# Fitting a minibinder to a bacterial dehydratase

The surface that this binder covered combined an exposed strand edge, the beginning of a helix and loops bearing phenylalanines. It belonged to the 3-hydroxyacyl-ACP dehydratase of Chitinophagaceae.

Target sequence: MTVNAENITSLIPQRDPFVMIDNLLHDDEVRTNTNFTIRAENIFMSGNHLSAAALVENIAQTAAAGAGYKAISQDSPVLVGFIGAIKNLEIGELPEVGDVLETETKLVNTVFNVSIVEGVVTCNGRKLASCEMKIFLQPKP

Starting binder, 76 residues: RESQARDFLRLLRRIRKQNPDLDAASDYLMSAAALAVLAEAAGSKDVEILFSELDADGFRVRYRSNGKEKELVIRQ

All structures and binding effects were predictions drawn from modeled interfaces, not measurements.

The binder's first strand paired with the target's strand edge, from Gly84 to Leu89. Its first helix lay against target Phe18, Ile43 and Phe44, and its second reached target Ala52, Ala53, Phe82 and Ile83. Each variant was compared with the parent sequence, the best design up to that point. Below, residues belong to the binder unless marked as the target's.

## 1. Arg1Val, Ile15Met, Leu29Arg, Ala33Val

Arg1 had no lasting contact, while Ile15 met target Phe18 and Ile43. In the second helix, Leu29 lay against target Gln14, Gly81 and Phe82, and Ala33 grazed target Ala53 and Glu57. Modeling suggested that the mutated binder retained its affinity, and the parent stayed. Met15 kept the same partners, Arg29 made only glancing contact and Val33 reached target Phe44, so gains and losses may have canceled.

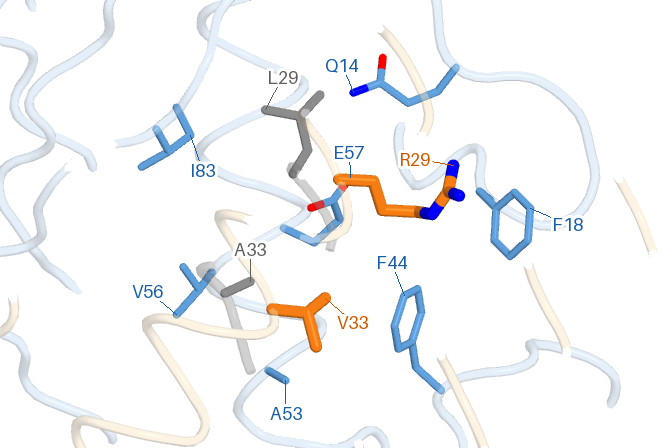
Leu29Arg and Ala33Val near target Gln14, Phe18, Phe44 and Glu57, with old side chains gray, new ones orange and target residues blue. These views use one predicted model apiece and draw its polar contacts as dashes; only those that persist from model to model count as bonds in the text.

## 2. Ile15Phe, Leu29Ile, Ala33Glu, Val37Thr

Three of the same positions changed, along with Val37, which rested on target Ala52 and Ala53. With these mutations, the binder was predicted to bind less avidly, and they were dropped. No reliable pose emerged. Glu33 could have been repelled by target Glu57, but that remained a guess.

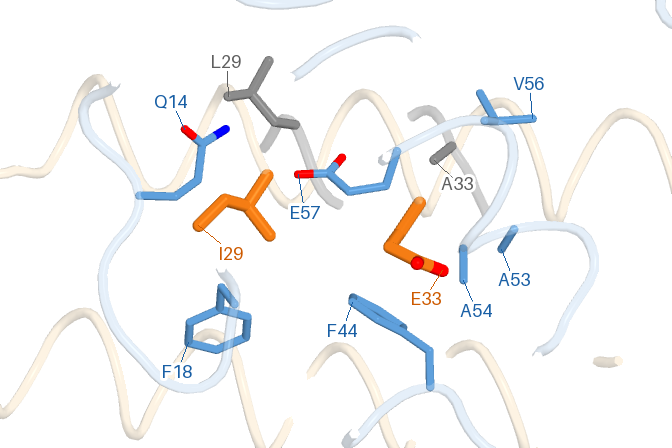
Leu29Ile and Ala33Glu near target Phe18, Phe44, Ala53 and Glu57.

## 3. Ala25Lys, Val47Leu

Ala25, early in the second helix, touched target Val80, and Val47 paired its backbone with target Ile86. The predicted verdict was an equivalent binder, leaving the parent in place. Leu47 added side-chain contact with target Ile86, but Lys25 found no partner. The pose shifted, bringing Asp27 to target Phe82 and Gln138 while loosening contacts elsewhere.

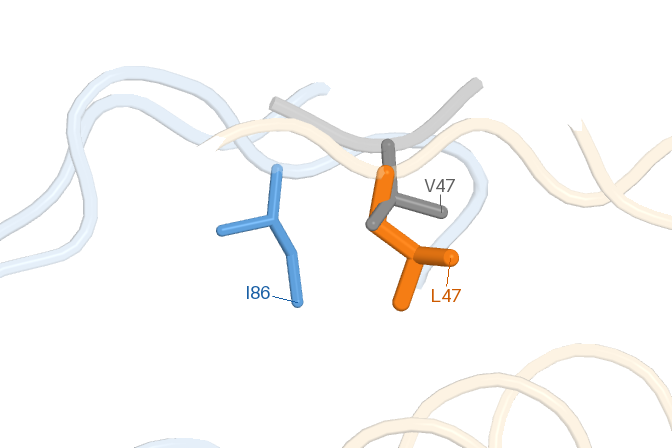
Val47Leu beside target Ile86.

## 4. Phe8Gln, Ala33Met, Val47Phe, Glu48Lys

Phe8, in the first helix, leaned on target Phe44 and Ala53, and Ala33 skimmed the latter. On the strand, Val47 and Glu48 met target Ile86 and Ala85, respectively. Modeling suggested a loss of affinity, and the variant was discarded. Without a dependable pose, no single mutation could be blamed.

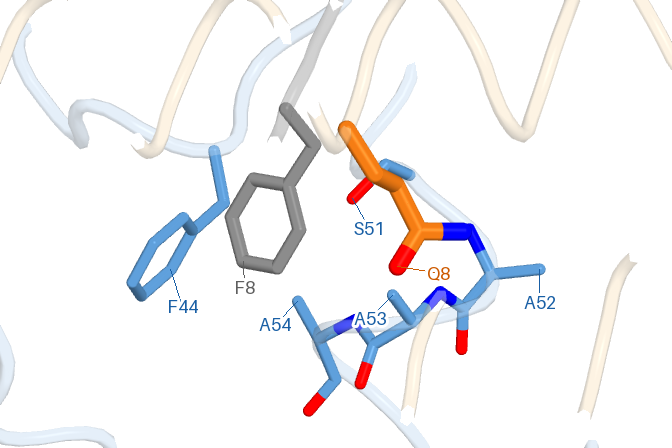
Phe8Gln, laid onto the parent's pose, near target Phe44, Ser51, Ala52 and Ala53.

## 5. Leu29Asn, Met30Leu, Lys45Pro, Val47Ile

Leu29 touched target Gln14, Gly81 and Phe82, and Met30 touched target Phe18 and Phe44. Lys45, in the loop before the strand, made backbone hydrogen bonds with target Asn88 and Leu89, as Val47 did with target Ile86. With these mutations, the binder was expected to bind far more avidly, and it became the parent sequence.

Asn29 hydrogen-bonded to the backbone of target Gly81 and Ile83, which leucine's side chain cannot do, and Tyr28 also bonded to target Ile83. Leu30 kept both phenylalanines and reached target Glu57. Pro45 and Ile47 preserved the pairing while adding side-chain contact with target Leu89 and Ile86. Satisfied backbone groups and a snugger strand probably shared the credit.

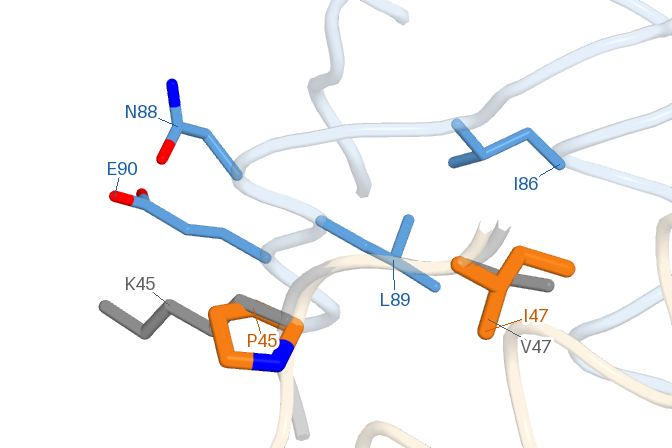
Lys45Pro and Val47Ile along target Ile86, Asn88 and Leu89.

## 6. Arg16Phe, Ala25Ser

Arg16, in the first helix, had no regular partner, and Ala25 now touched target Phe82. The predicted verdict was an impaired binder, so neither mutation was kept. Neither new residue held the target, and the pose moved, breaking the bonds from Tyr28 to target Ile83 and Asn29 to target Gly81. Those losses plausibly outweighed new contacts from Leu35 and Ala36.

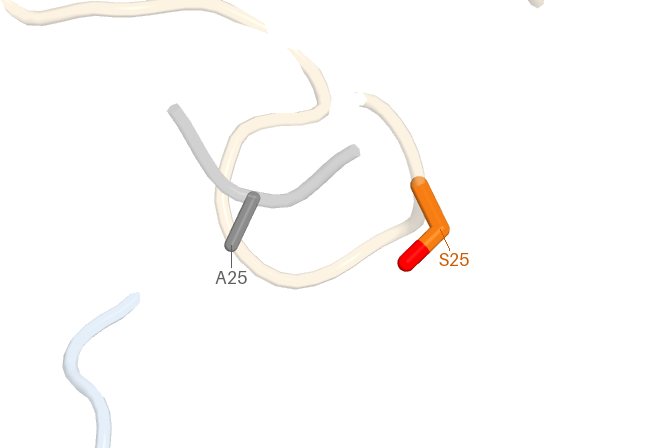
Ala25Ser, with the old binder laid onto the new pose and no target residue close enough to draw.

## 7. Phe8Gln, Ala25Ser, Tyr28Trp, Lys70His

Phe8 covered target Phe44, Ser51 and Ala53. Ala25 and Tyr28 both met target Phe82, with Tyr28 also holding target Ile83, while Lys70 lay outside the interface. Modeling suggested that affinity fell, and the parent stood. Ser25 still met target Phe82, and Trp28 kept the hydrogen bond but no longer nestled against target Ile83. Gln8 merely brushed the target, perhaps giving up aromatic contact without compensation.

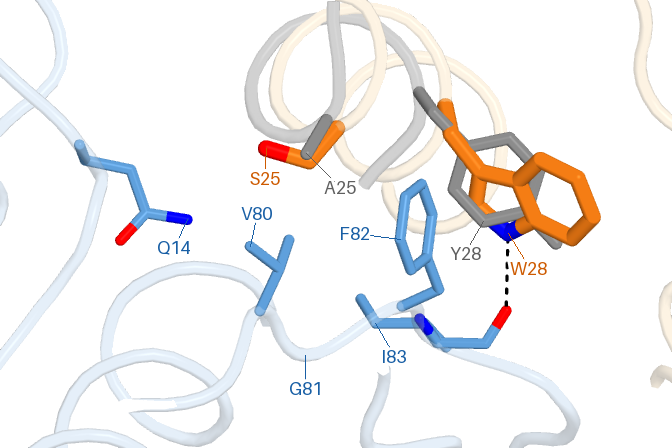
Tyr28Trp and Ala25Ser near target Val80, Gly81, Phe82 and Ile83.

## 8. Phe8Asn, Ala25Pro, Ala32Ser

Phe8 and Ala25 had the same partners as before, and Ala32, midway along the second helix, sat against target Ile83. So mutated, the binder was predicted to bind far less avidly, and it was set aside. It had no credible pose to inspect, though all three replacements generally suit helix interiors less well than the originals.

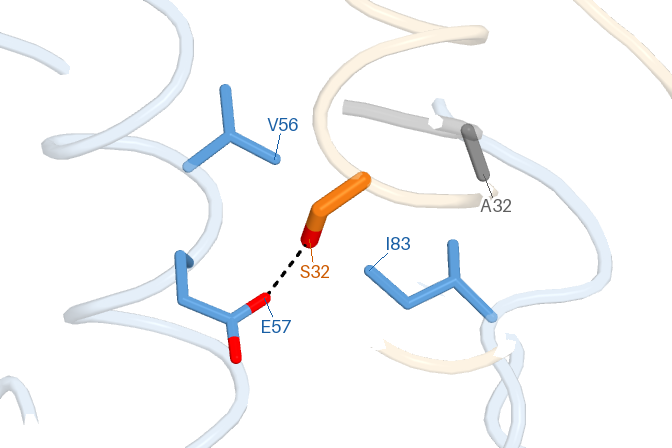
Ala32Ser near target Val56, Glu57 and Ile83.

## 9. Phe8Glu, Asp27Leu, Glu40Leu

Phe8 lay over target Phe44, Ser51 and Ala53. In the second helix, Asp27 had no stable contact and Glu40 touched target Leu89. The predicted verdict was a greatly improved binder, which became the parent sequence.

Glu8 hydrogen-bonded to the backbone of target Ala52 and Ala53. A helix begins with unpaired NH groups and a partial positive charge, which may explain why a carboxylate fitted where the neutral amides had not. Leu40 met the nonpolar target Leu89 and Ile91, Arg14 bonded to the backbone of target Met45, and Leu27 stayed clear. No mutation's share was isolated.

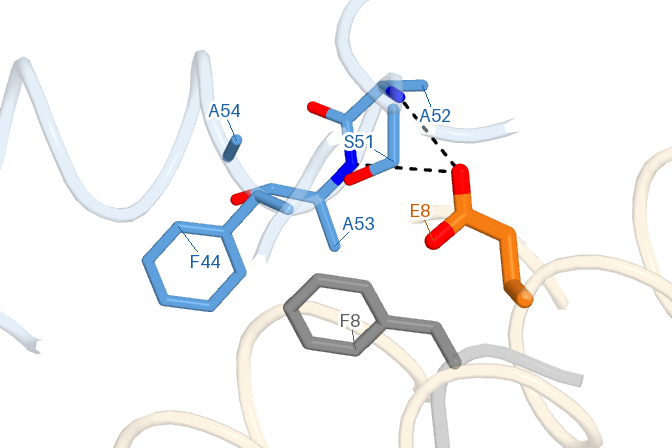
Phe8Glu near target Phe44, Ser51, Ala52 and Ala53.

## 10. Asp7Glu, Leu11Phe, Ala34Gly, Glu48Arg

Leu11, in the first helix, rested on target Phe44. The others made light contact: Asp7 with target Ser46, Ala34 with target Ala53, and Glu48 with target Gly84 and Ala85. Modeling suggested weaker binding, and the parent was retained. Yet Glu7 bonded to target Ser46, Phe11 spread to target Ile43 and Ser51, and Arg48 met target Ala85. Although Ile15 lost target Ile43, the contacts explained little, and glycine may have destabilized the second helix.

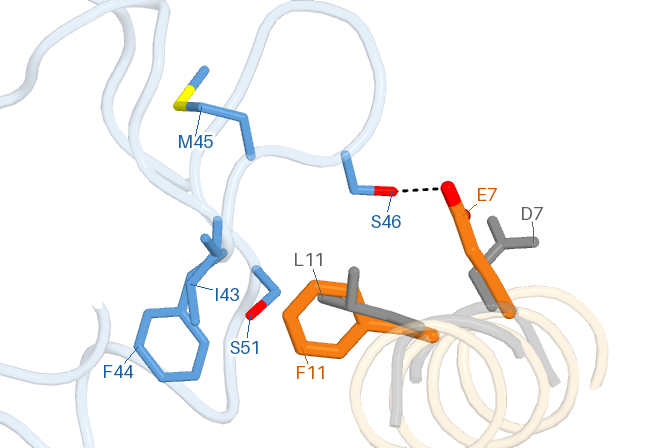
Leu11Phe and Asp7Glu near target Ile43, Phe44, Ser46 and Ser51.

## 11. Glu8Tyr, Ala25Asn

Glu8 capped the target helix at Ala52 and Ala53, and Ala25 touched target Phe82. With both replaced, the binder was expected to bind less avidly, so the pair was dropped. Asn25 reached target Val80 and bonded to the backbone of target Gly81, while Tyr8 restored phenylalanine-like contacts. Losing the cap, along with Arg14's bond to target Met45, probably cost more.

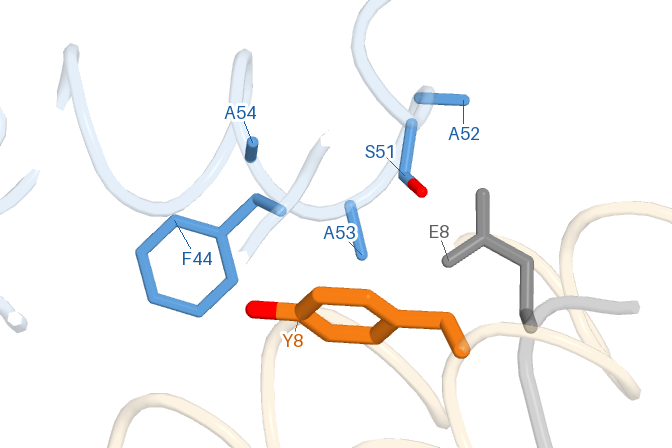
Glu8Tyr near target Phe44, Ser51, Ala52 and Ala53.

## 12. Asp7Asn, Ala34Val, Leu40Ala

Asp7 and Ala34 skimmed target Ser46 and Ala53, respectively, while Leu40 met target Leu89 and Ile91. The predicted verdict was an equivalent binder, and the parent continued. Asn7 and Val34 stayed peripheral, and Ala40 kept only target Leu89. Reaching target Ile91 thus seemed dispensable, although a new bond from Arg14 to the backbone of target Ile43 may have compensated.

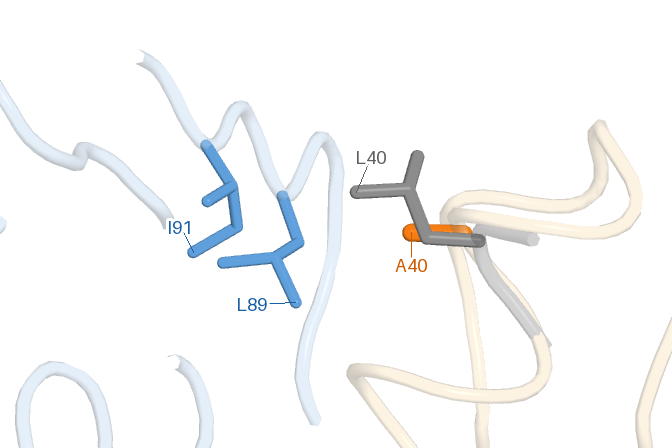
Leu40Ala beside target Leu89 and Ile91.

## 13. Asp7Glu, Tyr28Phe

Asp7 grazed target Ser46, and Tyr28 lay against target Phe82 and Ile83, bonding to the latter's backbone. Modeling suggested unchanged affinity, so the parent stayed. Glu7 remained marginal, and Phe28 kept both partners without the bond, implying that the ring mattered more than the hydroxyl.

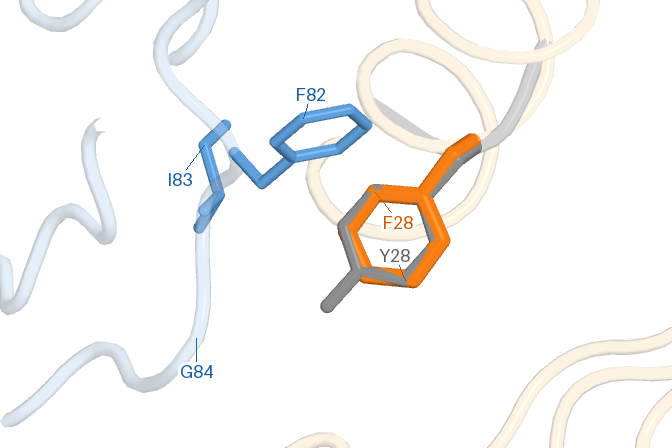
Tyr28Phe beside target Phe82, Ile83 and Gly84.

## 14. Tyr28Phe, Ala36Leu, Pro45Asp, Ile47His

Tyr28 held target Phe82 and Ile83, and the helical Ala36 touched target Ile86. Pro45 paired with target Asn88 and Leu89, and Ile47 with target Ile86. With these mutations, the binder was predicted to bind far less avidly, and it was abandoned. Asp45 and His47 both lost their backbone pairing, Phe28 slipped off target Ile83, and Leu36 still met target Ile86. Since Phe28 had been tolerated before, the loosened strand was the likelier cause.

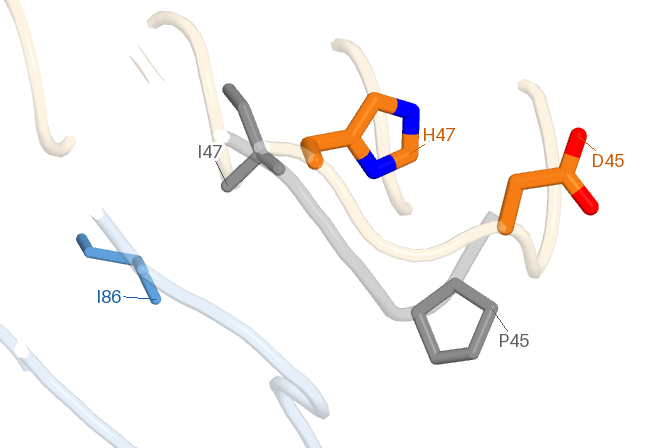
Pro45Asp and Ile47His near target Ile86, with the old binder laid onto the new pose.

## 15. Leu22Met, Ser31Val

Leu22, in the loop between the helices, touched target Phe18, while the helical Ser31 had no lasting contact. The predicted verdict was an improved binder, and it became the parent sequence. Met22 kept target Phe18, which gained Ser26 as a neighbor but lost Ile15, and Glu8 settled against target Ala52. Val31 stayed off the target. Flexible methionine may have fitted the ring better, though the contacts gave no clear explanation.

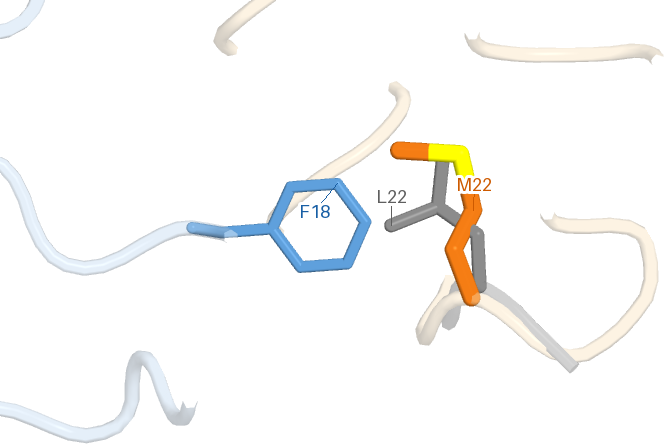
Leu22Met beside target Phe18.

## 16. Ala34Phe, Ala36Met, Leu40Thr, Ile49Arg

Ala34 brushed target Ala53, Ala36 touched target Ile86, and Leu40 met target Leu89 and Ile91. On the strand, Ile49 both paired with and covered target Gly84. Modeling suggested a large loss of affinity, and the parent was kept.

Phe34 reached target Phe44 and Met36 reached target Ala85, but Thr40 lost target Ile91 and Arg49 kept only its backbone bond. Pro45 also lost its pairing with target Leu89. Added bulk on the helix may have pried the strand away.

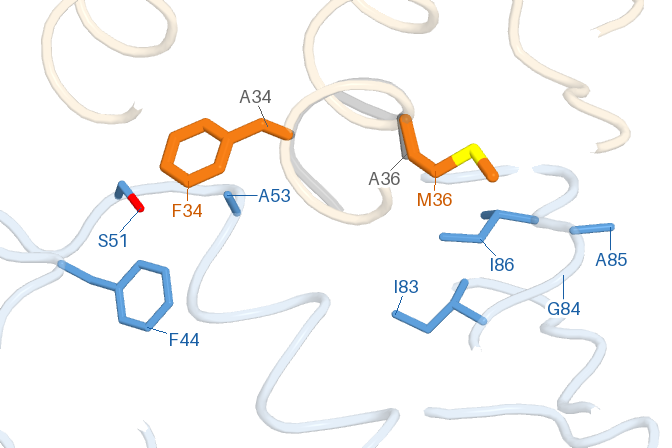
Ala36Met and Ala34Phe near target Phe44, Ala53, Ala85 and Ile86.

## The resulting design

Variant 15 was the best overall, with a confidently modeled interface and far stronger predicted binding than the start. It carried Phe8Glu, Leu22Met, Asp27Leu, Leu29Asn, Met30Leu, Ser31Val, Glu40Leu, Lys45Pro and Val47Ile.

Final sequence: RESQARDELRLLRRIRKQNPDMDAASLYNLVAAALAVLALAAGSPDIEILFSELDADGFRVRYRSNGKEKELVIRQ

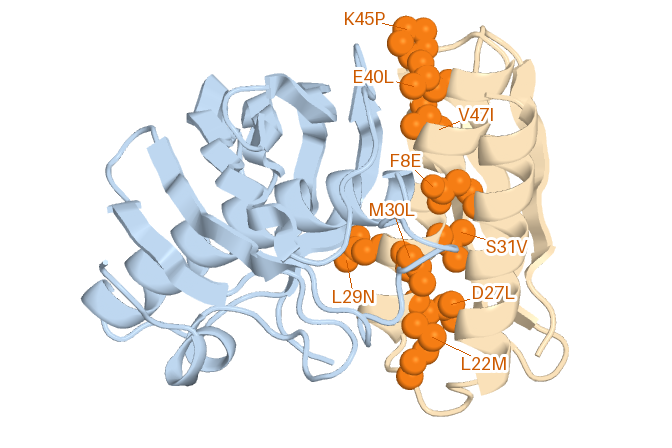
The final complex, with the target pale blue, the binder pale orange and side chains that differ from the start as orange spheres.

## What this target wants

Because mutations came in groups, each preference was an inference. The predictions favored satisfying the target's exposed backbone: strand pairing from Pro45 through Ile49, with an aliphatic residue at 47; Asn29 bonding to target Gly81 and Ile83; and Glu8 capping the target helix at Ala52 and Ala53.

Around those bonds, they favored nonpolar contact: Leu11, Ile15 and Leu30 against target Phe44, Met22 against target Phe18, tyrosine or phenylalanine at 28 against target Phe82 and Ile83, and Val37 against target Ala52 and Ala53. Alanine suited the close approaches at 25, 32 and 36, while position 40 accepted leucine or alanine.

They disfavored variants with neutral amides or tyrosine at 8, bulk at 36, helix-weakening residues in the second helix, or polar replacements at 45, 47 and 49. Extra side-chain contacts did not make up for lost strand pairing in the models.